# Mutations in a minibinder against a periplasmic divalent cation tolerance protein

The target is the periplasmic divalent cation tolerance protein from Alteromonadaceae.

Target sequence: MSSQFCIVLTTCPTKKQAEKIASELVNLKLAACVQISQPISSFYHWEDEIVTDSEMHLVIKTMSNKLEQAYKLTLSMHPYDIPQWIILDNVSSSESYLNWIKSSLK

Starting binder sequence: QLYYDGNLNDNEFRLFLVLRQLEQSAGDEPAEAVRLRGQLERVLAEAERSGDPAVFEALRRVNRALVNVGDETPAARRRRLALQ

A model of the two together, with the target as the first chain:
Amino acid sequence: MSSQFCIVLTTCPTKKQAEKIASELVNLKLAACVQISQPISSFYHWEDEIVTDSEMHLVIKTMSNKLEQAYKLTLSMHPYDIPQWIILDNVSSSESYLNWIKSSLK
Amino acid sequence: QLYYDGNLNDNEFRLFLVLRQLEQSAGDEPAEAVRLRGQLERVLAEAERSGDPAVFEALRRVNRALVNVGDETPAARRRRLALQ
């Protein structure tokens, strides 16, 4: 099977850290594009309380054959021990956009 | 010097990432960054001699600590500590 278009969802606690990871992913051609949100609110349990964090959401546009190295690069830089890494595979897009993704990763 | 061309195996890629980090960020560094850079260089030398997964995990952790020196938020601290 050929490589398929996929999207990875991850977060970072600060814009600086998000931008550093995004820049490296694009520079090494492990992502065609990385979008970084305005800050989001994340709610979760910590020590029996619900805490709220402000963090950046990252949307990584890439191909499935890049996922392993993209993940390892991210782990090498990410401040969390277990960062969010949600893979949406088999993503459909317009033909022209998919072609742009593929050419960006060559 | 390792070049990234997409053909590196897993250990070679991990070494490449550390070498790339060591080549970046020169200049005035806080004392903790200087210490972590020295530690990273020592673990890198051991990783180059050994394929031991534990050494490569230490390499990853020290590299990550250097990358994020001075930038820890309360959220990052909680998520770093949750596994300890």

All structures and effects on binding described here are computed, and none has been measured.

## Design 1

Four mutations enter the starting binder: leucine 17 to phenylalanine, aspartate 71 to leucine, arginine 78 to phenylalanine and arginine 80 to alanine. Binder Leu17 rests against target Leu73, Asp71 and Arg78 form salt bridges with target Lys16 and Asp53, and Arg80 grazes target Pro79 and Asp81.

Predicted affinity falls sharply, and no reliable binding mode emerges. Replacing salt-bridge partners with hydrophobic side chains may contribute. The starting sequence remains the working design.

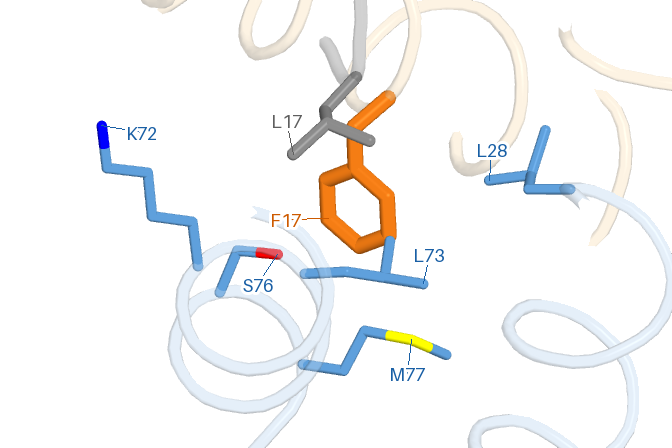
Leucine 17 to phenylalanine near target Leu73 and Met77, with the old side chain gray, the new one orange and target residues blue. Here and below, any dashes link polar atoms that lie close in one sampled model; only those that persist from model to model count as bonds in the text.

## Design 2

The mutation is tyrosine 3 to glutamate, at a loop position with no persistent target contact. Predicted affinity falls steeply and the binder's placement becomes uncertain, a result the contacts do not explain.

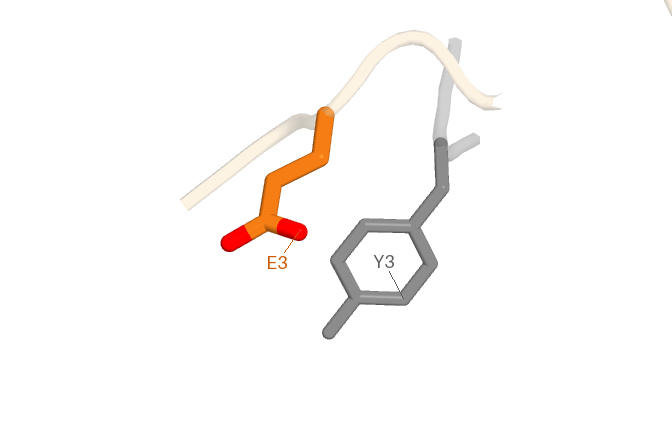
Tyrosine 3 to glutamate, with no target residue close enough to show.

## Design 3

Helix 1 receives phenylalanine 16 to isoleucine and arginine 20 to glutamate. Both original residues lie against target Leu28, and the arginine pairs with target Glu24.

A large fall in predicted affinity follows, without a dependable model of the complex. Repulsion between the new glutamate and target Glu24 is plausible, although the mutations are not separated.

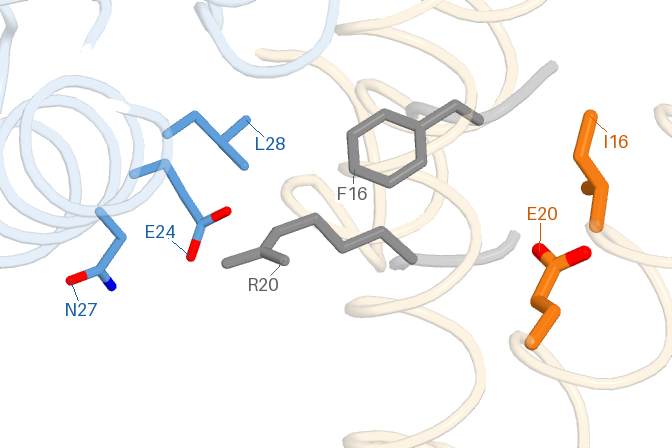
Arginine 20 to glutamate and phenylalanine 16 to isoleucine, overlaid on the earlier pose near target Glu24 and Leu28.

## Design 4

This design combines valine 34 to alanine in helix 2 with alanine 82 to proline in the terminal loop. The valine makes no stable target contact, and the alanine only brushes target Trp46.

Predicted affinity falls substantially, leaving the interface unresolved. Proline may restrict the loop, but such sparse contacts offer little explanation.

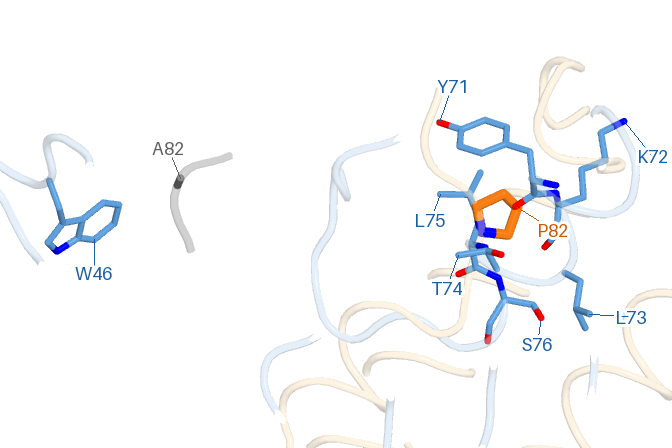
Alanine 82 to proline, overlaid on the earlier pose, with target residues including Trp46.

## Design 5

The mutations are glutamine 24 to arginine and, in helix 3, arginine 64 to leucine, valine 67 to glutamate and asparagine 68 to valine. Binder Gln24 and Asn68 hydrogen-bond to target Glu24 and Gln17 respectively, Arg64 pairs with target Asp81, and Val67 touches target Met77.

Predicted affinity falls far, and the new contacts cannot be assigned. Lost polar bonds or a charge beside hydrophobic methionine could be responsible.

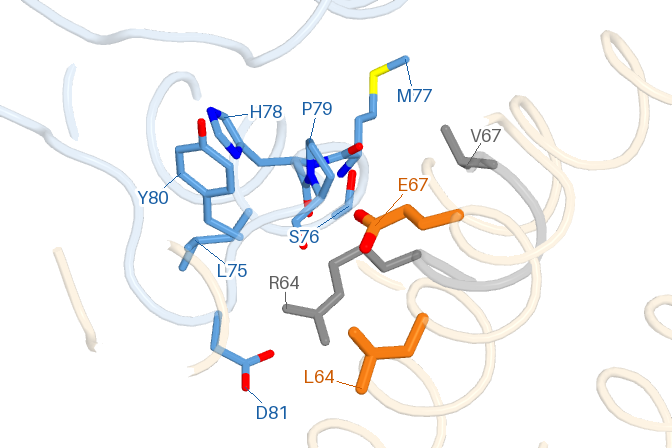
Arginine 64 to leucine and valine 67 to glutamate, overlaid on the earlier pose near target Met77 and Asp81.

## Design 6

Glutamate 23 to alanine alters a helix 1 residue that does not consistently touch the target. The result is a steep fall in predicted affinity and an uncertain complex, with no lost contact to account for either.

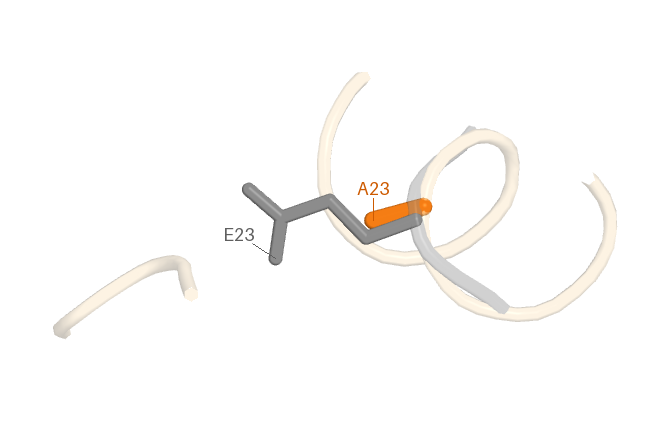
Glutamate 23 to alanine, with no target residue in range.

## Design 7

Tyrosine 4 to phenylalanine accompanies phenylalanine 13 to alanine. The loop tyrosine contacts target Leu28 and hydrogen-bonds to target Gln69, while binder Phe13, in helix 1, lies against target Gln69 and Lys72.

Predicted affinity falls markedly, with no trustworthy pose. Removing a hydrogen-bonding hydroxyl and an aromatic ring may leave this patch poorly covered.

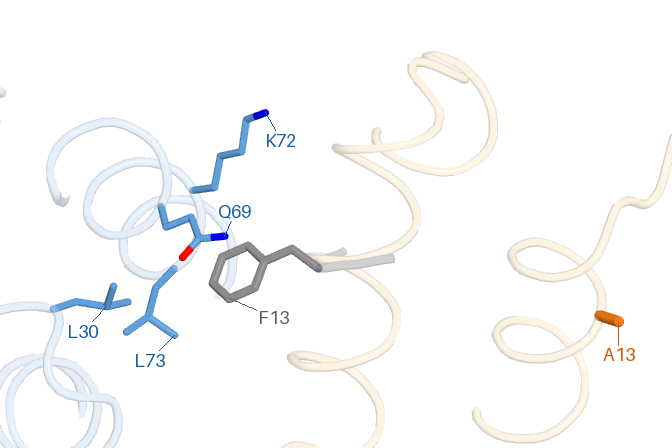
Phenylalanine 13 to alanine, overlaid on the earlier pose near target Gln69 and Lys72.

## Design 8

This design carries leucine 17 to tryptophan, arginine 20 to lysine, aspartate 71 to serine and arginine 79 to tyrosine. The leucine contacts target Leu73, and the charged residues form salt bridges with target Glu24, Lys16 and Glu55 respectively.

Predicted affinity falls sharply, and the binder cannot be placed reliably. Crowding by tryptophan or the loss of charge at binder positions 71 and 79 may contribute.

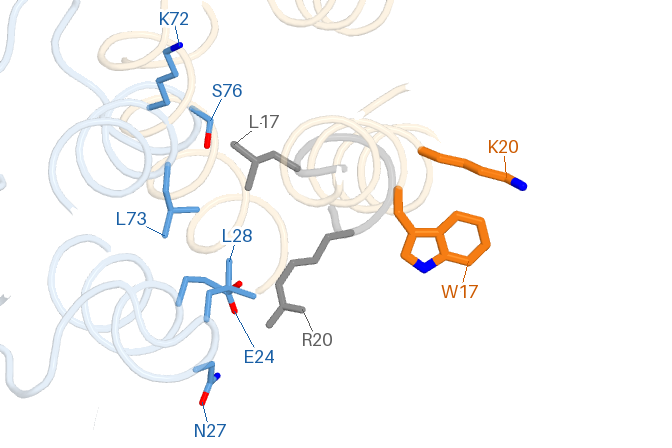
Arginine 20 to lysine and leucine 17 to tryptophan, overlaid on the earlier pose near target Glu24 and Leu73.

## Design 9

The mutations are tyrosine 4 to arginine, valine 67 to glutamate, arginine 78 to lysine and leucine 81 to glutamine. The tyrosine meets target Leu28 and Gln69, the valine meets target Met77, and the leucine has no regular partner. Binder Arg78, in helix 4, engages target strand residues Tyr44, Trp46, Val51 and Asp53.

The fall in predicted affinity is large and the geometry uncertain. Glutamate beside target Met77 is again a suspect, and lysine may not reproduce arginine's broad, planar contacts.

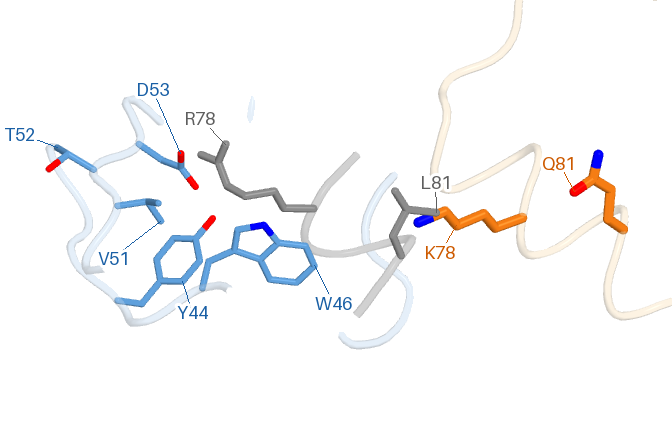
Arginine 78 to lysine and leucine 81 to glutamine, overlaid on the earlier pose with target Tyr44, Trp46 and Asp53.

## Design 10

Arginine 20 to tyrosine replaces the helix 1 residue that pairs with target Glu24 and leans on target Leu28.

Predicted affinity falls greatly, with no credible binding mode. Loss of the salt bridge is a likely cause. Design 8 keeps this charge and still falls, although its other mutations obscure the comparison.

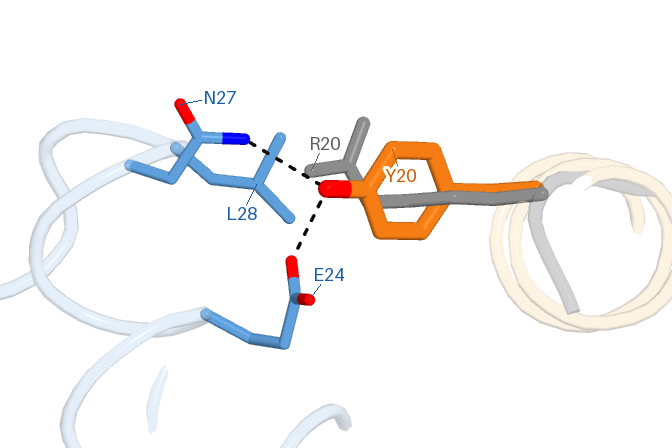
Arginine 20 to tyrosine beside target Glu24, Asn27 and Leu28.

## Design 11

This design combines phenylalanine 16 to leucine, glutamine 24 to glutamate, arginine 64 to tyrosine and arginine 80 to asparagine. In order, the original residues contact target Leu28, hydrogen-bond to target Glu24, pair with target Asp81 and graze target Pro79 and Asp81.

Predicted affinity falls steeply, and the interface is poorly defined. An acid facing target Glu24 is one possible liability, and a bulky ring at binder position 64 is another.

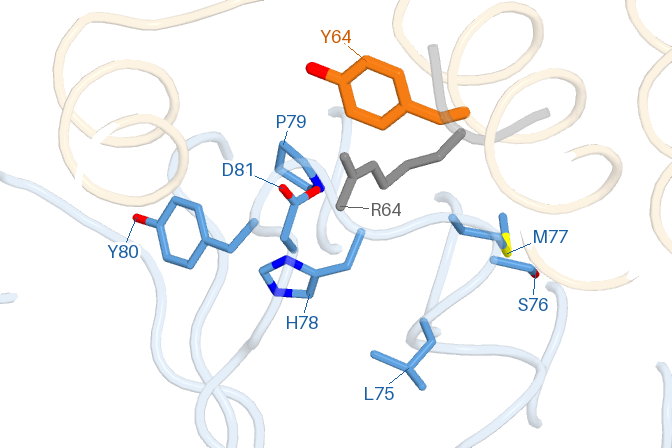
Arginine 64 to tyrosine beside target Leu75 through Asp81.

## Design 12

Leucine 19 to arginine accompanies arginine 64 to valine. The leucine, in helix 1, has no lasting target contact. Binder Arg64 lies against target Ser76 and His78, hydrogen-bonds to the target Tyr80 backbone and pairs with target Asp81.

Predicted affinity rises, and this becomes the working design. Binder Arg19 stays off the interface, Val64 nestles against target Ser76 and Met77, and binder Arg60 now contacts target Leu75 and hydrogen-bonds to its backbone. Compact valine may let helix 3 settle more closely than arginine, leucine or tyrosine would, although no design isolates this position.

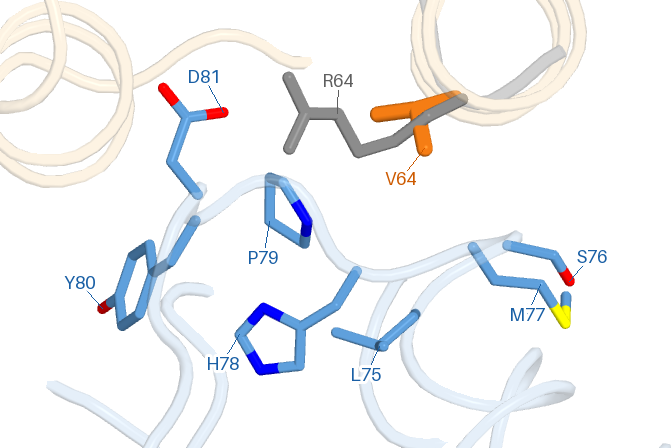
Arginine 64 to valine near target Leu75, Ser76 and Met77.

## Design 13

The mutations are tyrosine 4 to histidine, arginine 61 to asparagine, asparagine 68 to leucine and arginine 80 to isoleucine. Binder Tyr4 hydrogen-bonds to target Gln69, and Asn68 to target Gln17 and the Met77 backbone. Binder Arg61 now forms a salt bridge with target Asp81, which binder Arg80 only skims.

Predicted affinity falls far below that of the working design, without a reliable pose. The combined loss of polar interactions is a reasonable explanation.

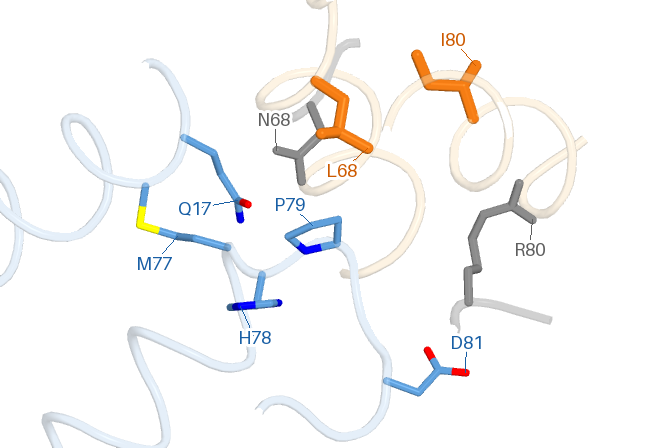
Asparagine 68 to leucine and arginine 80 to isoleucine near target Gln17, Met77 and Asp81.

## Design 14

Leucine 81 to alanine shortens a terminal-loop side chain that has no sustained target contact.

Predicted affinity rises, and the mutation is carried forward. Binder Ala81 lightly touches target Asp81 and binder Ala75 gains contact with target Tyr80, while binder Ala82 leaves target Trp46. The smaller residue may allow helix 4 and the tail to seat more favorably.

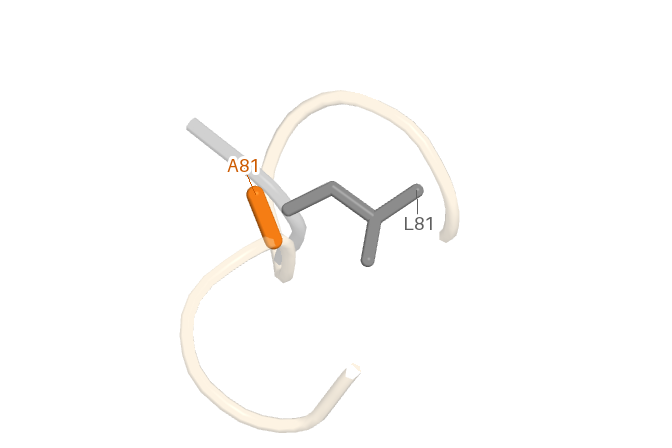
Leucine 81 to alanine, with no target residue near enough to draw.

## Design 15

Helix 1 receives valine 18 to alanine, glutamine 21 to arginine and glutamate 23 to alanine, and the following loop receives proline 30 to serine. None of the original residues regularly contacts the target.

With a rise in predicted affinity, all four join the working design. Binder Arg21 just reaches target Met77. Binder Val64 gains a backbone-to-backbone hydrogen bond with target Ser76, while binder Asn63 loses its bond there. The benefit may be indirect and cannot be assigned to one mutation. Glutamate 23 to alanine is unfavorable alone in design 6, so its effect may depend on context.

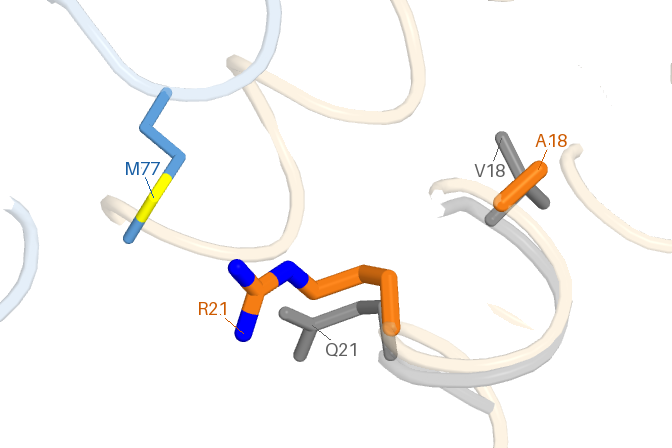
Glutamine 21 to arginine and valine 18 to alanine, with target Met77.

## Design 16

This design carries tyrosine 3 to glutamate, leucine 8 to methionine, leucine 15 to glutamate and alanine 31 to proline. Of these, only binder Leu8 engages the target, through a hydrogen bond from its loop backbone to target Gln69.

Predicted affinity falls heavily, and the placement is unreliable. Proline may disturb helix 2, and the mutation at position 3 is already unfavorable alone in design 2.

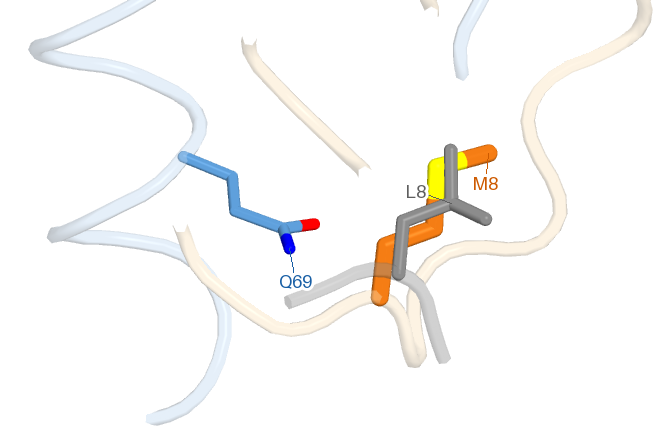
Leucine 8 to methionine beside target Gln69.

## Design 17

Valine 67 to tyrosine accompanies threonine 73 to methionine. The valine touches target Met77 and bonds through its backbone to target Lys20, while the loop threonine grazes target Pro13 and Thr14.

Predicted affinity falls, so neither mutation is kept. Binder Tyr67 retains the valine's contacts and Met73 settles against target Pro13 and Pro79, but the binder shifts. Its Arg80 and Ala81 reach target Tyr44 and Tyr80, while its Asp71 loses packing with target Gln17 and its Ala75 leaves target Asp53 and Tyr80. The larger side chains may displace a better-fitting arrangement.

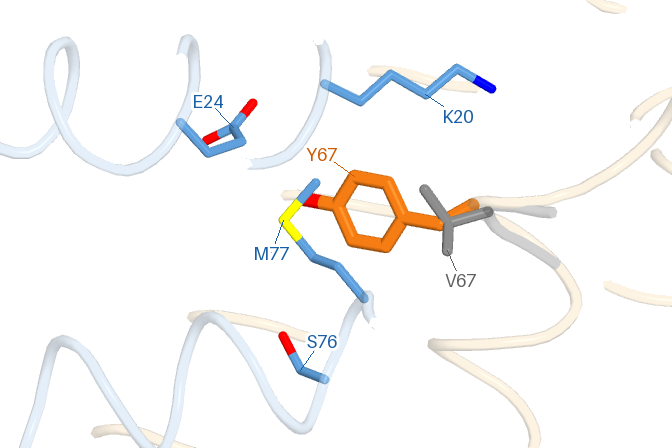
Valine 67 to tyrosine near target Lys20, Glu24 and Met77.

## The final binder and what the target favors

Design 15 is the best overall, with predicted affinity far above that of the starting binder. It combines the mutations of designs 12, 14 and 15.

Final binder sequence: QLYYDGNLNDNEFRLFLARRRLAQSAGDESAEAVRLRGQLERVLAEAERSGDPAVFEALRRVNVALVNVGDETPAARRRRAALQ

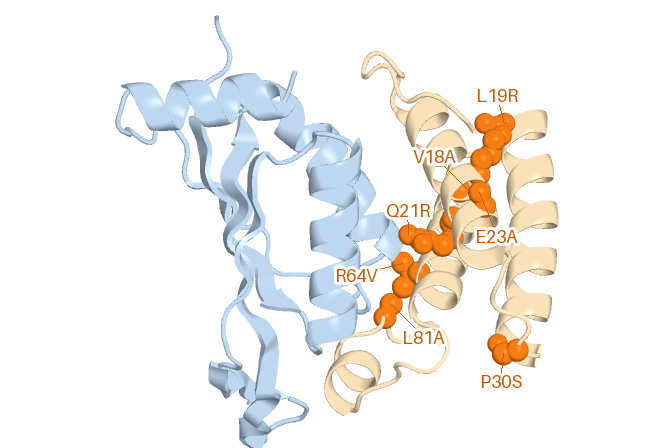
The final complex, with the target pale blue, the binder pale orange and side chains that differ from the start as orange spheres.

The predictions favor aromatic and aliphatic residues, here binder Tyr4, Phe13, Phe16 and Leu17, against the helical surface of target Leu28, Gln69, Lys72 and Leu73. Near target Ser76 and Met77 they favor compact hydrophobic residues, Val64 and Val67, with binder Arg60 and Asn68 hydrogen-bonding to the nearby target backbone. Alanine is preferred to leucine at binder position 81.

Complementary charges complete the modelled interface: binder Asp10 with target Lys72, Arg20 with target Glu24, Arg61 with target Asp81, Asp71 with target Lys16 and Lys20, and Arg78 with target Asp53. Binder Arg78 and Arg79 also lay their long side chains against target Tyr44, Trp46 and Tyr80.

The predictions disfavor removing these charge pairs, placing acids opposite target Glu24 or Met77, and adding bulk at binder positions 64 and 67. Most of these preferences are inferred from combined mutations, and because changes away from the interface also produce large predicted losses, noncontacting positions should not be assumed free to vary.